# Mutations in a minibinder against archaeal Pcc1

The target is the archaeal transcription factor Pcc1, or possibly one domain of it.

Target sequence: MNSDAEIRIDTPNAGIICKSIGVEGKRSIPRTEVNIDCSDDNLTIRISASDINALRAAINSYMRWINLVMELLEMV

The binder has 72 residues and approaches it with two helices.

Starting design: DEERRRRKREKRRELRRKKRAIMERVARFMDEFLEEYSQGGGEDAEEEAEEELEAMMERAQYIAKVALARLA

Structure prediction before any mutation:
């Protein structure tokens, strides 16, 4: 039984975030599948995990990364 | 001529400050990441942690490079 989440973020930085996340398709988070859709102003992350704890961990990982990217871009 | 030299020095200082801030923020992120992974257990968790660490380092280098390029 899979647990699914969808994260939609509207930001003018969507392209940069997407490039930074989606570089390695071979890297795996155990028991998860991730699909990332990108446009100029929006990104959508779809996560499917085999249990709720794996789903929560994956969501936290992506949110921490996005926060780092946004903080760095504000410095420039 | 003296004003021109002052402006150049001020620009260099600001660039160095921003560059340092970017690198320090990335370093803190990696430190926080490593601390959380060290709480995991088991031999299988260590192997997965190493692969995830490599991926995060590549991502961090990429975004640091993008941020530094915007300073230029």
């Amino acid at each position: 039984m899979n647990s699914d989440a969808e994260i939609r973020i509207d930001t003018p930085n969507a392209g940069i975030i997407c490039k930074s996340i989606g570089v390695e398709g071979k890297r795996s988070i155990p028991r998860t599948e991730v699909n990332i859709d990108c446009s100029d102003d929006n990104l959508t992350i779809r996560i499917s995990a085999s249990d709720i704890n794996a789903l929560r961990a994956a969501i936290n990982s992506y949110m921490r990364w996005i926060n780092l990217v946004m903080e760095l871009l504000e410095m420039v | 001529d003296e004003e021109r030299r002052r402006r150049k020095r001020e620009k260099r200082r600001e660039l160095r400050r921003k560059k340092r801030a970017i690198m320090e923020r990335v370093a803190r992120f990696m430190d926080e990441f490593l601390e959380e992974y060290s709480q995991g257990g088991g031999e299988d968790a260590e192997e997965e942690a190493e692969e995830e660490l490599e991926a995060m380092m590549e991502r961090a280098q990429y975004i640091a490079k993008v941020a530094l390029a915007r300073l230029a």

The site is largely helical. The target presents a hydrophobic surface that includes Ile16, Trp65, Leu68, Val69, Leu72, Leu73 and Met75, along with the charged Arg64 and Glu71. A target loop spanning Lys26 to Arg31 extends the site.

All structures and outcomes described here come from a structural model, so they are plausible predictions that have not been checked by experiment. Each design mutates the binder and is compared with the working design, the best one so far.

## Ala60Leu

Binder Ala60, in the second helix, just brushes target Trp65. What does the larger leucine do here?

Result: Predicted binding is unchanged, and alanine stays. Leu60 rests against the target's Trp65, but the added contact brings no clear benefit.

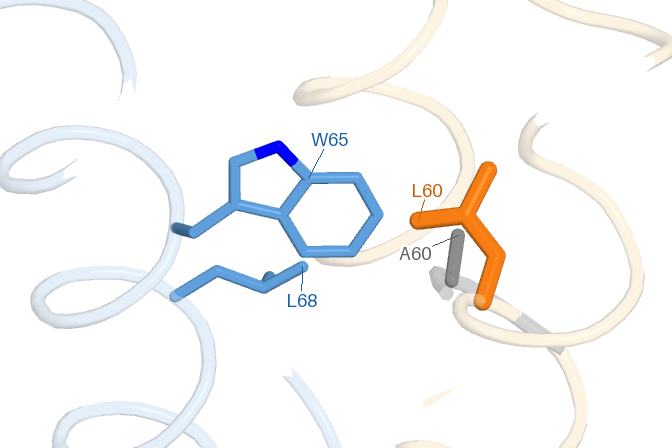
Ala60Leu beside target Trp65 and Leu68, with the old side chain in gray, the new one in orange and target residues in blue. Dashes in these pictures mark polar contacts in a single prediction; the description keeps to bonds found in a majority of the models.

## Arg25Leu

In the binder's first helix, Arg25 lies against target Leu68, Leu72 and Met75 and forms a salt bridge with target Glu71. How does leucine compare?

Result: This design comes out behind in the prediction and is dropped. The model cannot place it reliably. Leucine may lack the reach of arginine, and it has no charge to pair with the target's Glu71.

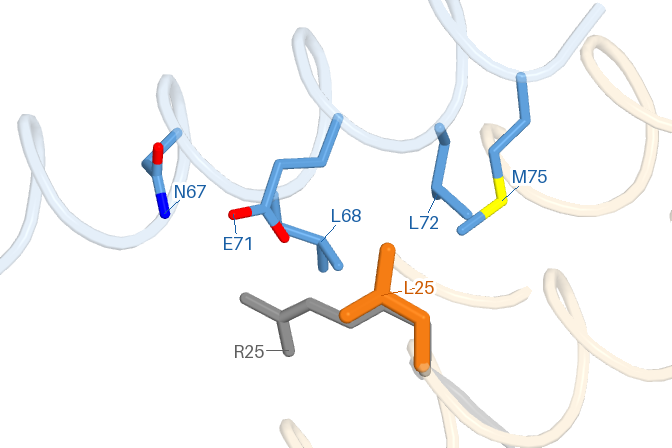
Arg25Leu with target Leu68, Glu71, Leu72 and Met75.

## Glu36Asn

Glu36, also in the first helix, makes a salt bridge with target Arg64. What follows when it becomes a shorter, neutral asparagine?

Result: Computed binding holds steady, and the mutation is not kept. Asn36 hardly reaches the arginine, which suggests that this salt bridge contributes little.

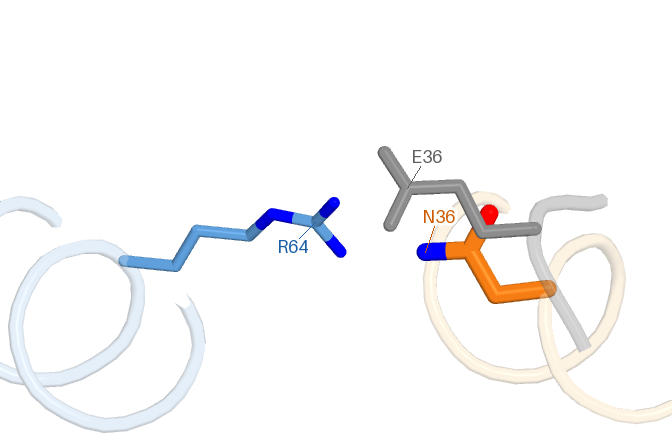
Glu36Asn with target Arg64.

## Leu71Lys

Leu71 sits in the loop that ends the binder, against target Val76. What is the effect of lysine?

Result: The predicted effect is negative, so leucine remains. The new contacts are uncertain, but a charged side chain is probably a poorer partner for valine.

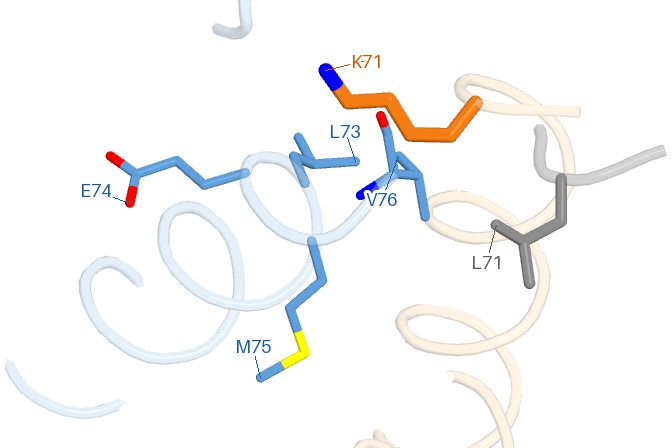
Leu71Lys laid onto the earlier design's pose, near target Leu73, Glu74, Met75 and Val76.

## Lys18Gln

First-helix Lys18 grazes target Met75. Does an uncharged glutamine make a difference?

Result: The two designs are about level in the prediction, and lysine stays. Gln18 makes the same faint contact. Binder Ile22 loses its contact with target Met75, and binder Val66 with target Ile16, at no evident cost.

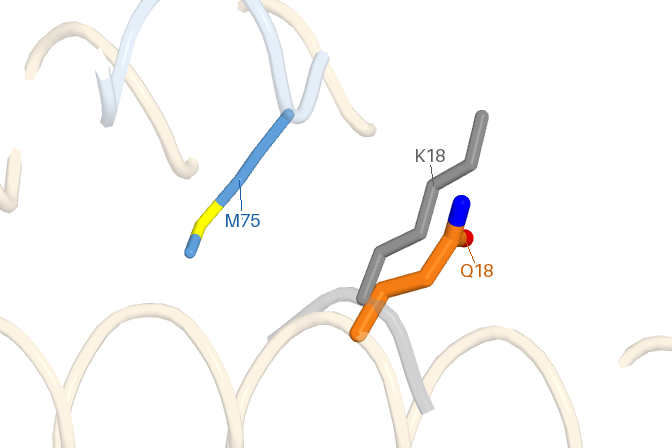
Lys18Gln with target Met75.

## Glu52Gln

Glu52, in the binder's second helix, forms a salt bridge with Arg27 of the target loop. What happens when glutamine removes the charge?

Result: Predicted binding is essentially unchanged, so the working design stands. Gln52 only skims target Ile29 and Pro30, and binder Val66 parts from target Ile16. The salt bridge appears dispensable.

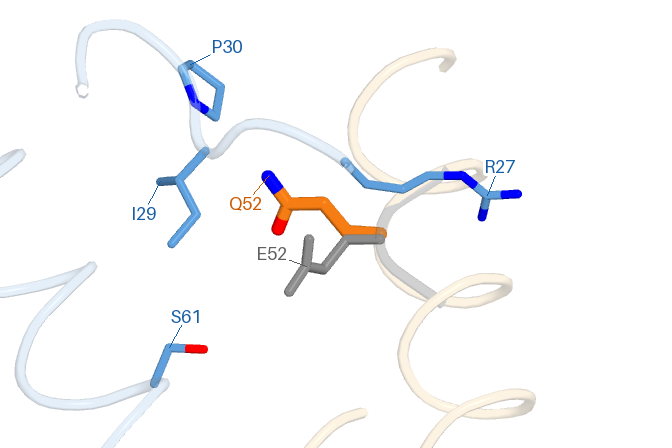
Glu52Gln with target Arg27, Ile29, Pro30 and Ser61.

## Glu51Lys

Neighboring binder residue Glu51 has only marginal contact with target Arg27. How does reversing its charge play out?

Result: The predicted effect is neutral, and glutamate stays. Lys51 makes no lasting contact with the target, which may be why either charge is tolerated.

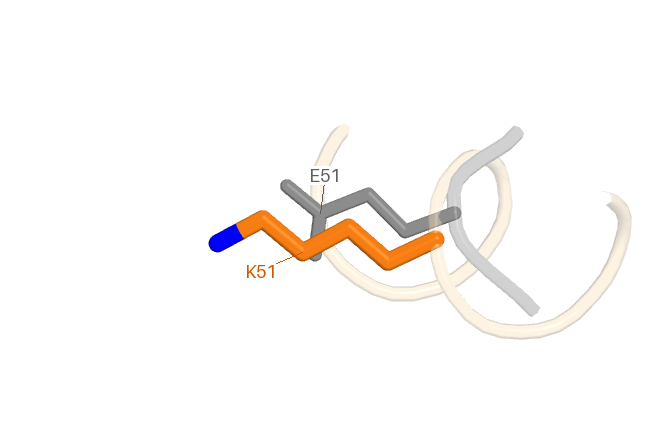
Glu51Lys, with no target residue close enough to draw.

## Phe29Val/Ala55Leu/Ala67Arg

First-helix Phe29 lies against target Arg64, Trp65 and Leu68. In the binder's second helix, Ala55 touches target Arg27 and Ala67 touches target Leu72. What comes of shrinking the phenylalanine to valine while the alanines become leucine and arginine?

Result: Computed binding goes down sharply, and the design is discarded. The model finds no dependable placement for it. Losing the aromatic ring or bringing a charge onto a hydrophobic surface could each be costly, but this design cannot separate the three mutations.

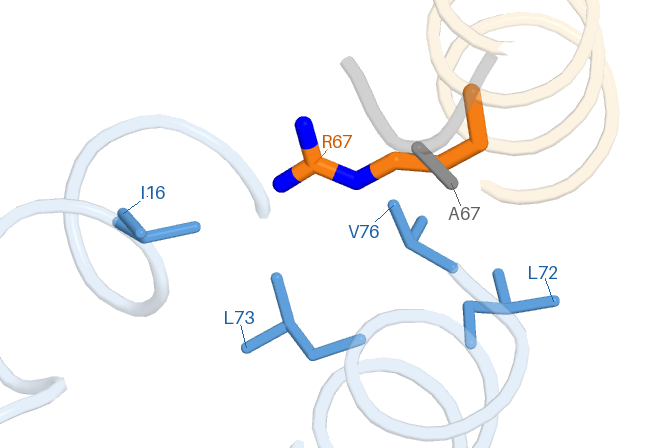
Ala67Arg with target Ile16, Leu72, Leu73 and Val76.

## Ala60Asn

Binder Ala60 still sits at the fringe of target Trp65. How does a polar asparagine fare?

Result: Predicted binding is reduced, with no reliable picture of the contacts, so alanine is retained. Since leucine is tolerated here, polarity is a likelier cause than size. Asparagine also tends to be less favorable in a helix than either alanine or leucine.

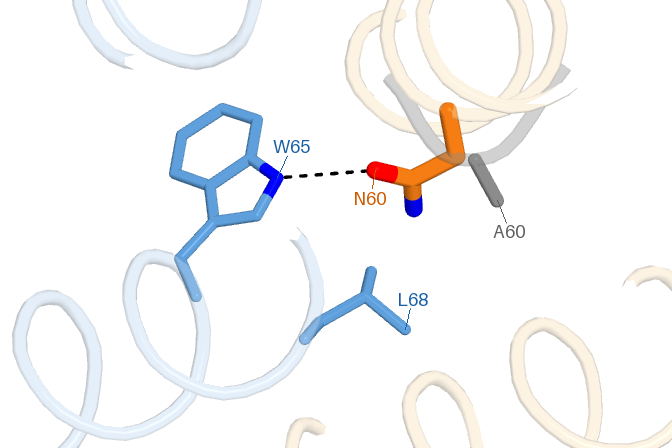
Ala60Asn with target Trp65 and Leu68.

## Glu48Gln

Early in the binder's second helix, Glu48 rests on target Pro30. What does its neutral counterpart, glutamine, do?

Result: Computed binding stays about the same, and the mutation is left out. Contact with the proline becomes faint, and binder Val66 loses touch with target Ile16. Neither contact seems decisive.

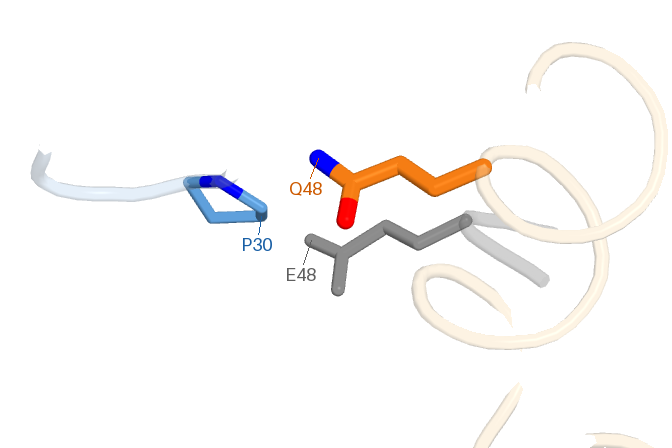
Glu48Gln with target Pro30.

## Ala55Ser

Binder Ala55 touches Arg27 in the target loop. Does adding the hydroxyl group of serine matter?

Result: This design comes out neither ahead nor behind in the prediction and is set aside. Ser55 has no persistent target contact, so the small contact made by alanine is probably worth little.

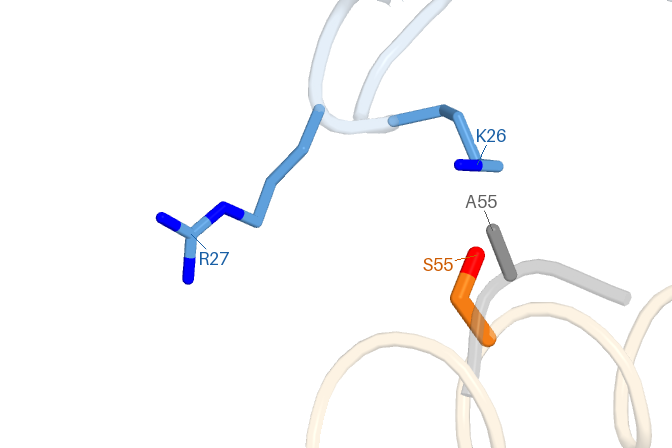
Ala55Ser with target Lys26 and Arg27.

## Phe33Met

Phe33, in the binder's first helix, has no consistent contact with the target. What happens with methionine?

Result: Predicted binding is improved, and this becomes the working design. Met33 lies against target Arg64, perhaps because a flexible chain can reach where a rigid ring cannot. Binder Lys18 also gains contact with target Val76, binder Met56 meets target Ser61, and binder Glu54 forms a salt bridge with target Arg27, while binder Arg70 leaves target Leu73. The gain may therefore be spread across the interface.

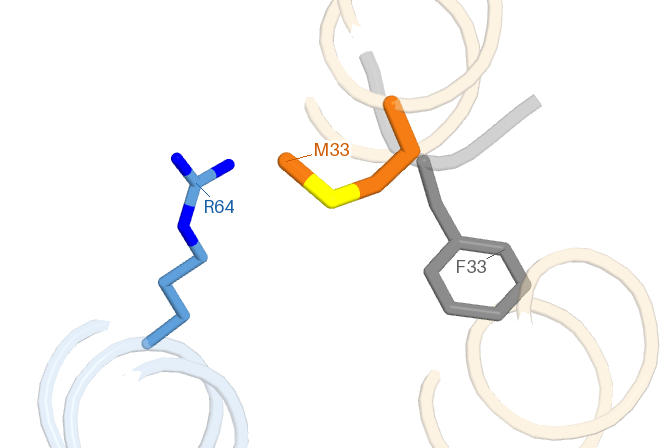
Phe33Met with target Arg64.

## Ile63Met

In the working design, second-helix Ile63 nestles against target Trp65, Leu68 and Val69. How does a longer, unbranched methionine compare?

Result: Computed binding goes down, and isoleucine stays. Met63 keeps target Trp65 and Val69 and reaches target Ile16 and Ser20, but gives up target Leu68. Binder Arg59 loses its hydrogen bond to the backbone of target Gly22 and its contact with target Lys26, and binder Lys18 leaves target Val76. The compact, branched isoleucine probably seats the helix better.

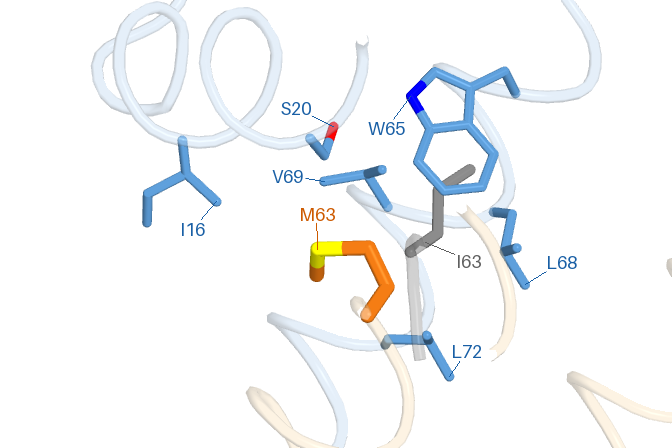
Ile63Met with target Ile16, Ser20, Trp65, Leu68 and Val69.

## Ala67Ile

Near the end of the binder's second helix, Ala67 touches target Leu72. What is the effect of isoleucine?

Result: The design comes out ahead in the prediction, so Ala67Ile joins Phe33Met in the working design. Ile67 contacts target Ile16, Leu72 and Leu73, and binder Met56 now meets target Arg64. The larger side chain likely covers hydrophobic surface that alanine leaves open.

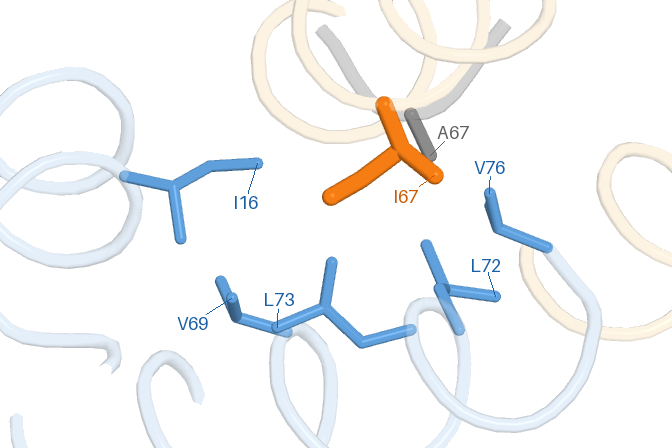
Ala67Ile with target Ile16, Val69, Leu72, Leu73 and Val76.

## Lys65Leu

Binder Lys65, in the second helix, makes no lasting target contact. What does a hydrophobic leucine change?

Result: Predicted binding is unchanged, and lysine is kept. The leucine does not engage the target either, so its hydrophobicity presumably goes unused.

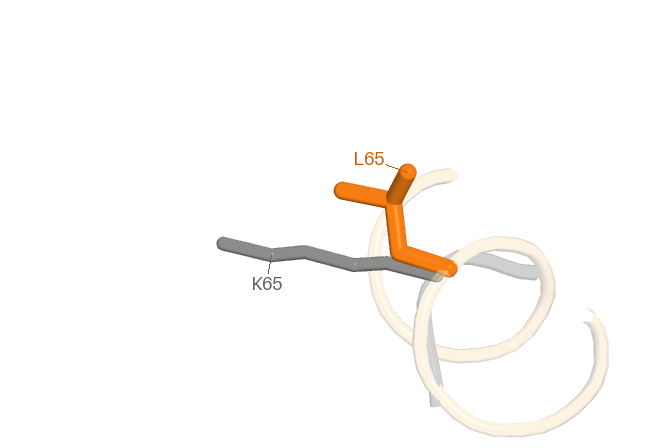
Lys65Leu, with no target residue near enough to show.

## Arg25Asn

Binder Arg25 still spans target Leu68, Leu72 and Met75 and pairs with target Glu71. How does a short, polar asparagine fare?

Result: The predicted effect is negative, and arginine stays. Asn25 retains only target Met75. Binder Lys18 also loses target Val76, and binder Met56 loses target Arg64. Taken with Arg25Leu, this suggests that the position benefits from arginine's combination of a long hydrocarbon stem and a positive tip.

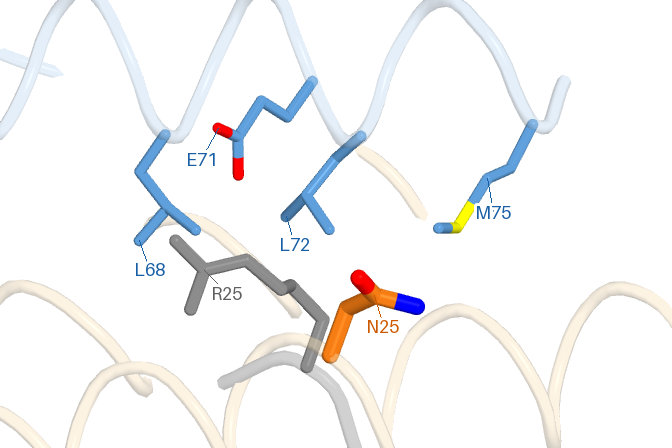
Arg25Asn with target Leu68, Glu71, Leu72 and Met75.

## Glu2Pro

Glu2 sits at the start of the binder's first helix and does not engage the target. What does proline do there?

Result: Computed binding is about level, and the mutation is not adopted. Pro2 also stays clear of the target. Proline disrupts the middle of a helix but is often accepted in the first turn, which may explain the tolerance.

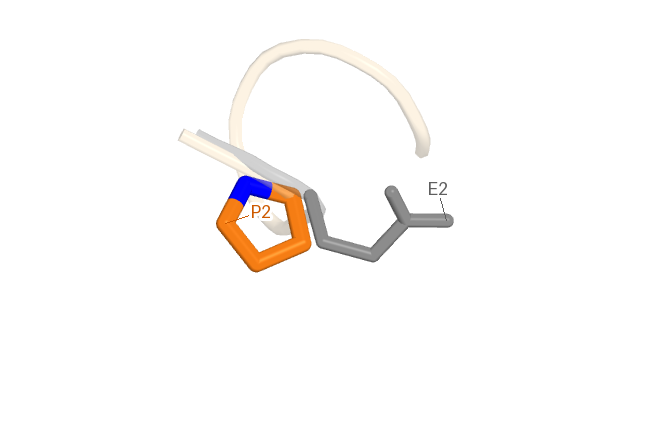
Glu2Pro, with no target residue within drawing range.

## Glu52Ile/Ala55Leu/Arg59Thr

Along the working design's second helix, Glu52 now only grazes target Pro30, Ala57 and Ser61, while binder Ala55 touches target Arg27. Binder Arg59 hydrogen-bonds to the target backbone at Ser20, Ile21 and Gly22 and lies against target Ile21, Lys26 and Trp65. What happens when they become isoleucine, leucine and threonine, respectively?

Result: Computed binding goes up, and all three mutations enter the working design. Ile52 rests on target Ile29 and Pro30. Leu55 fits against target Lys26, Arg27, Ile29 and Trp65, while Thr59 keeps only target Trp65. Binder Glu51 gains contact with target Pro30, and binder Tyr62 loses target Lys26. Hydrophobic packing along the loop may outweigh the lost hydrogen bonds, though no single mutation can be credited. Ala55Leu also appears in Phe29Val/Ala55Leu/Ala67Arg, so a poor combination need not rule out each of its members.

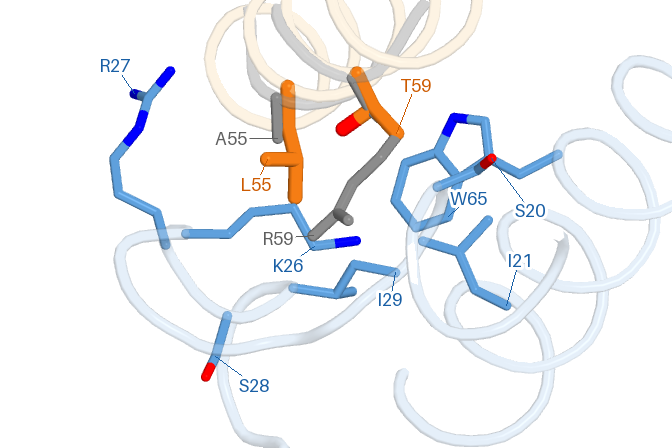
Arg59Thr and Ala55Leu with target Ser20, Ile21, Lys26, Arg27, Ile29 and Trp65.

## Asp44Trp

Asp44, near the start of the binder's second helix, has no regular partner on the target. What does a bulky tryptophan do?

Result: Predicted binding is about the same, and aspartate stays. Trp44 lies against target Asn53, Ala54 and Ala57, and binder Glu43 gains a salt bridge with target Arg56. The contacts do not explain why this wider interface brings no gain.

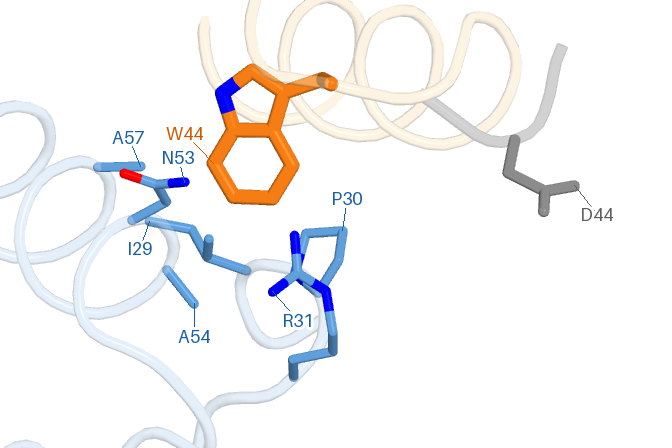
Asp44Trp, with the old binder laid onto the new pose, near target Ile29, Pro30, Arg31, Asn53, Ala54 and Ala57.

## What Pcc1 wants from a binder

The best design overall carries Phe33Met/Glu52Ile/Ala55Leu/Arg59Thr/Ala67Ile. It comes out far ahead of the starting design in the prediction, and its interface is modelled with confidence.

Final design: DEERRRRKREKRRELRRKKRAIMERVARFMDEMLEEYSQGGGEDAEEEAEEILELMMETAQYIAKVILARLA

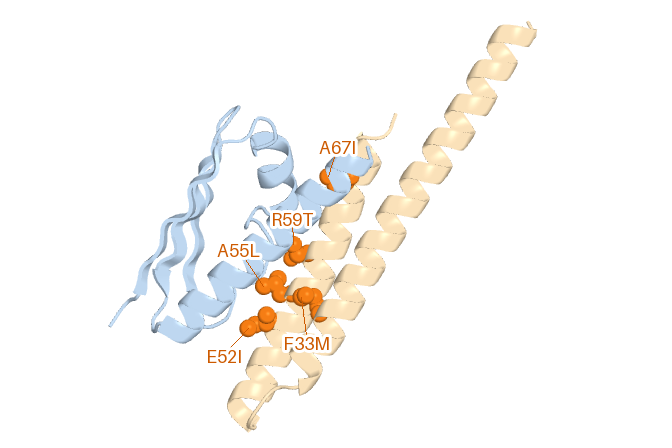
The final complex, with the target in pale blue, the binder in pale orange and side chains that differ from the start as orange spheres.

The predictions favor well-fitted hydrophobic side chains over the target's helical surface around Trp65, Leu68 and Leu72. On the binder, Ile22, Val26, the aromatic Phe29 and Met56 help cover it, with branched isoleucines preferred at positions 63 and 67. A flexible methionine at binder position 33 suits target Arg64, and leucine at binder position 71 suits target Val76. Toward the target loop, the predictions favor binder Ile52 and Leu55 with the smaller Thr59, as a set.

Among the binder's charged residues, Arg25 has the clearest support, apparently because it both covers hydrophobic surface and pairs with target Glu71. The charges at binder positions 36, 48, 51 and 52 matter little when changed singly, and extra bulk at 44 or 60 adds contacts without improving predicted binding.

The predictions argue against shortening binder Arg25, replacing binder Ile63 with methionine, and putting polar or charged groups beside hydrophobic target residues, as with asparagine at binder position 60 or lysine at 71. They also strongly disfavor the combination that removes the ring of binder Phe29 and places arginine at position 67.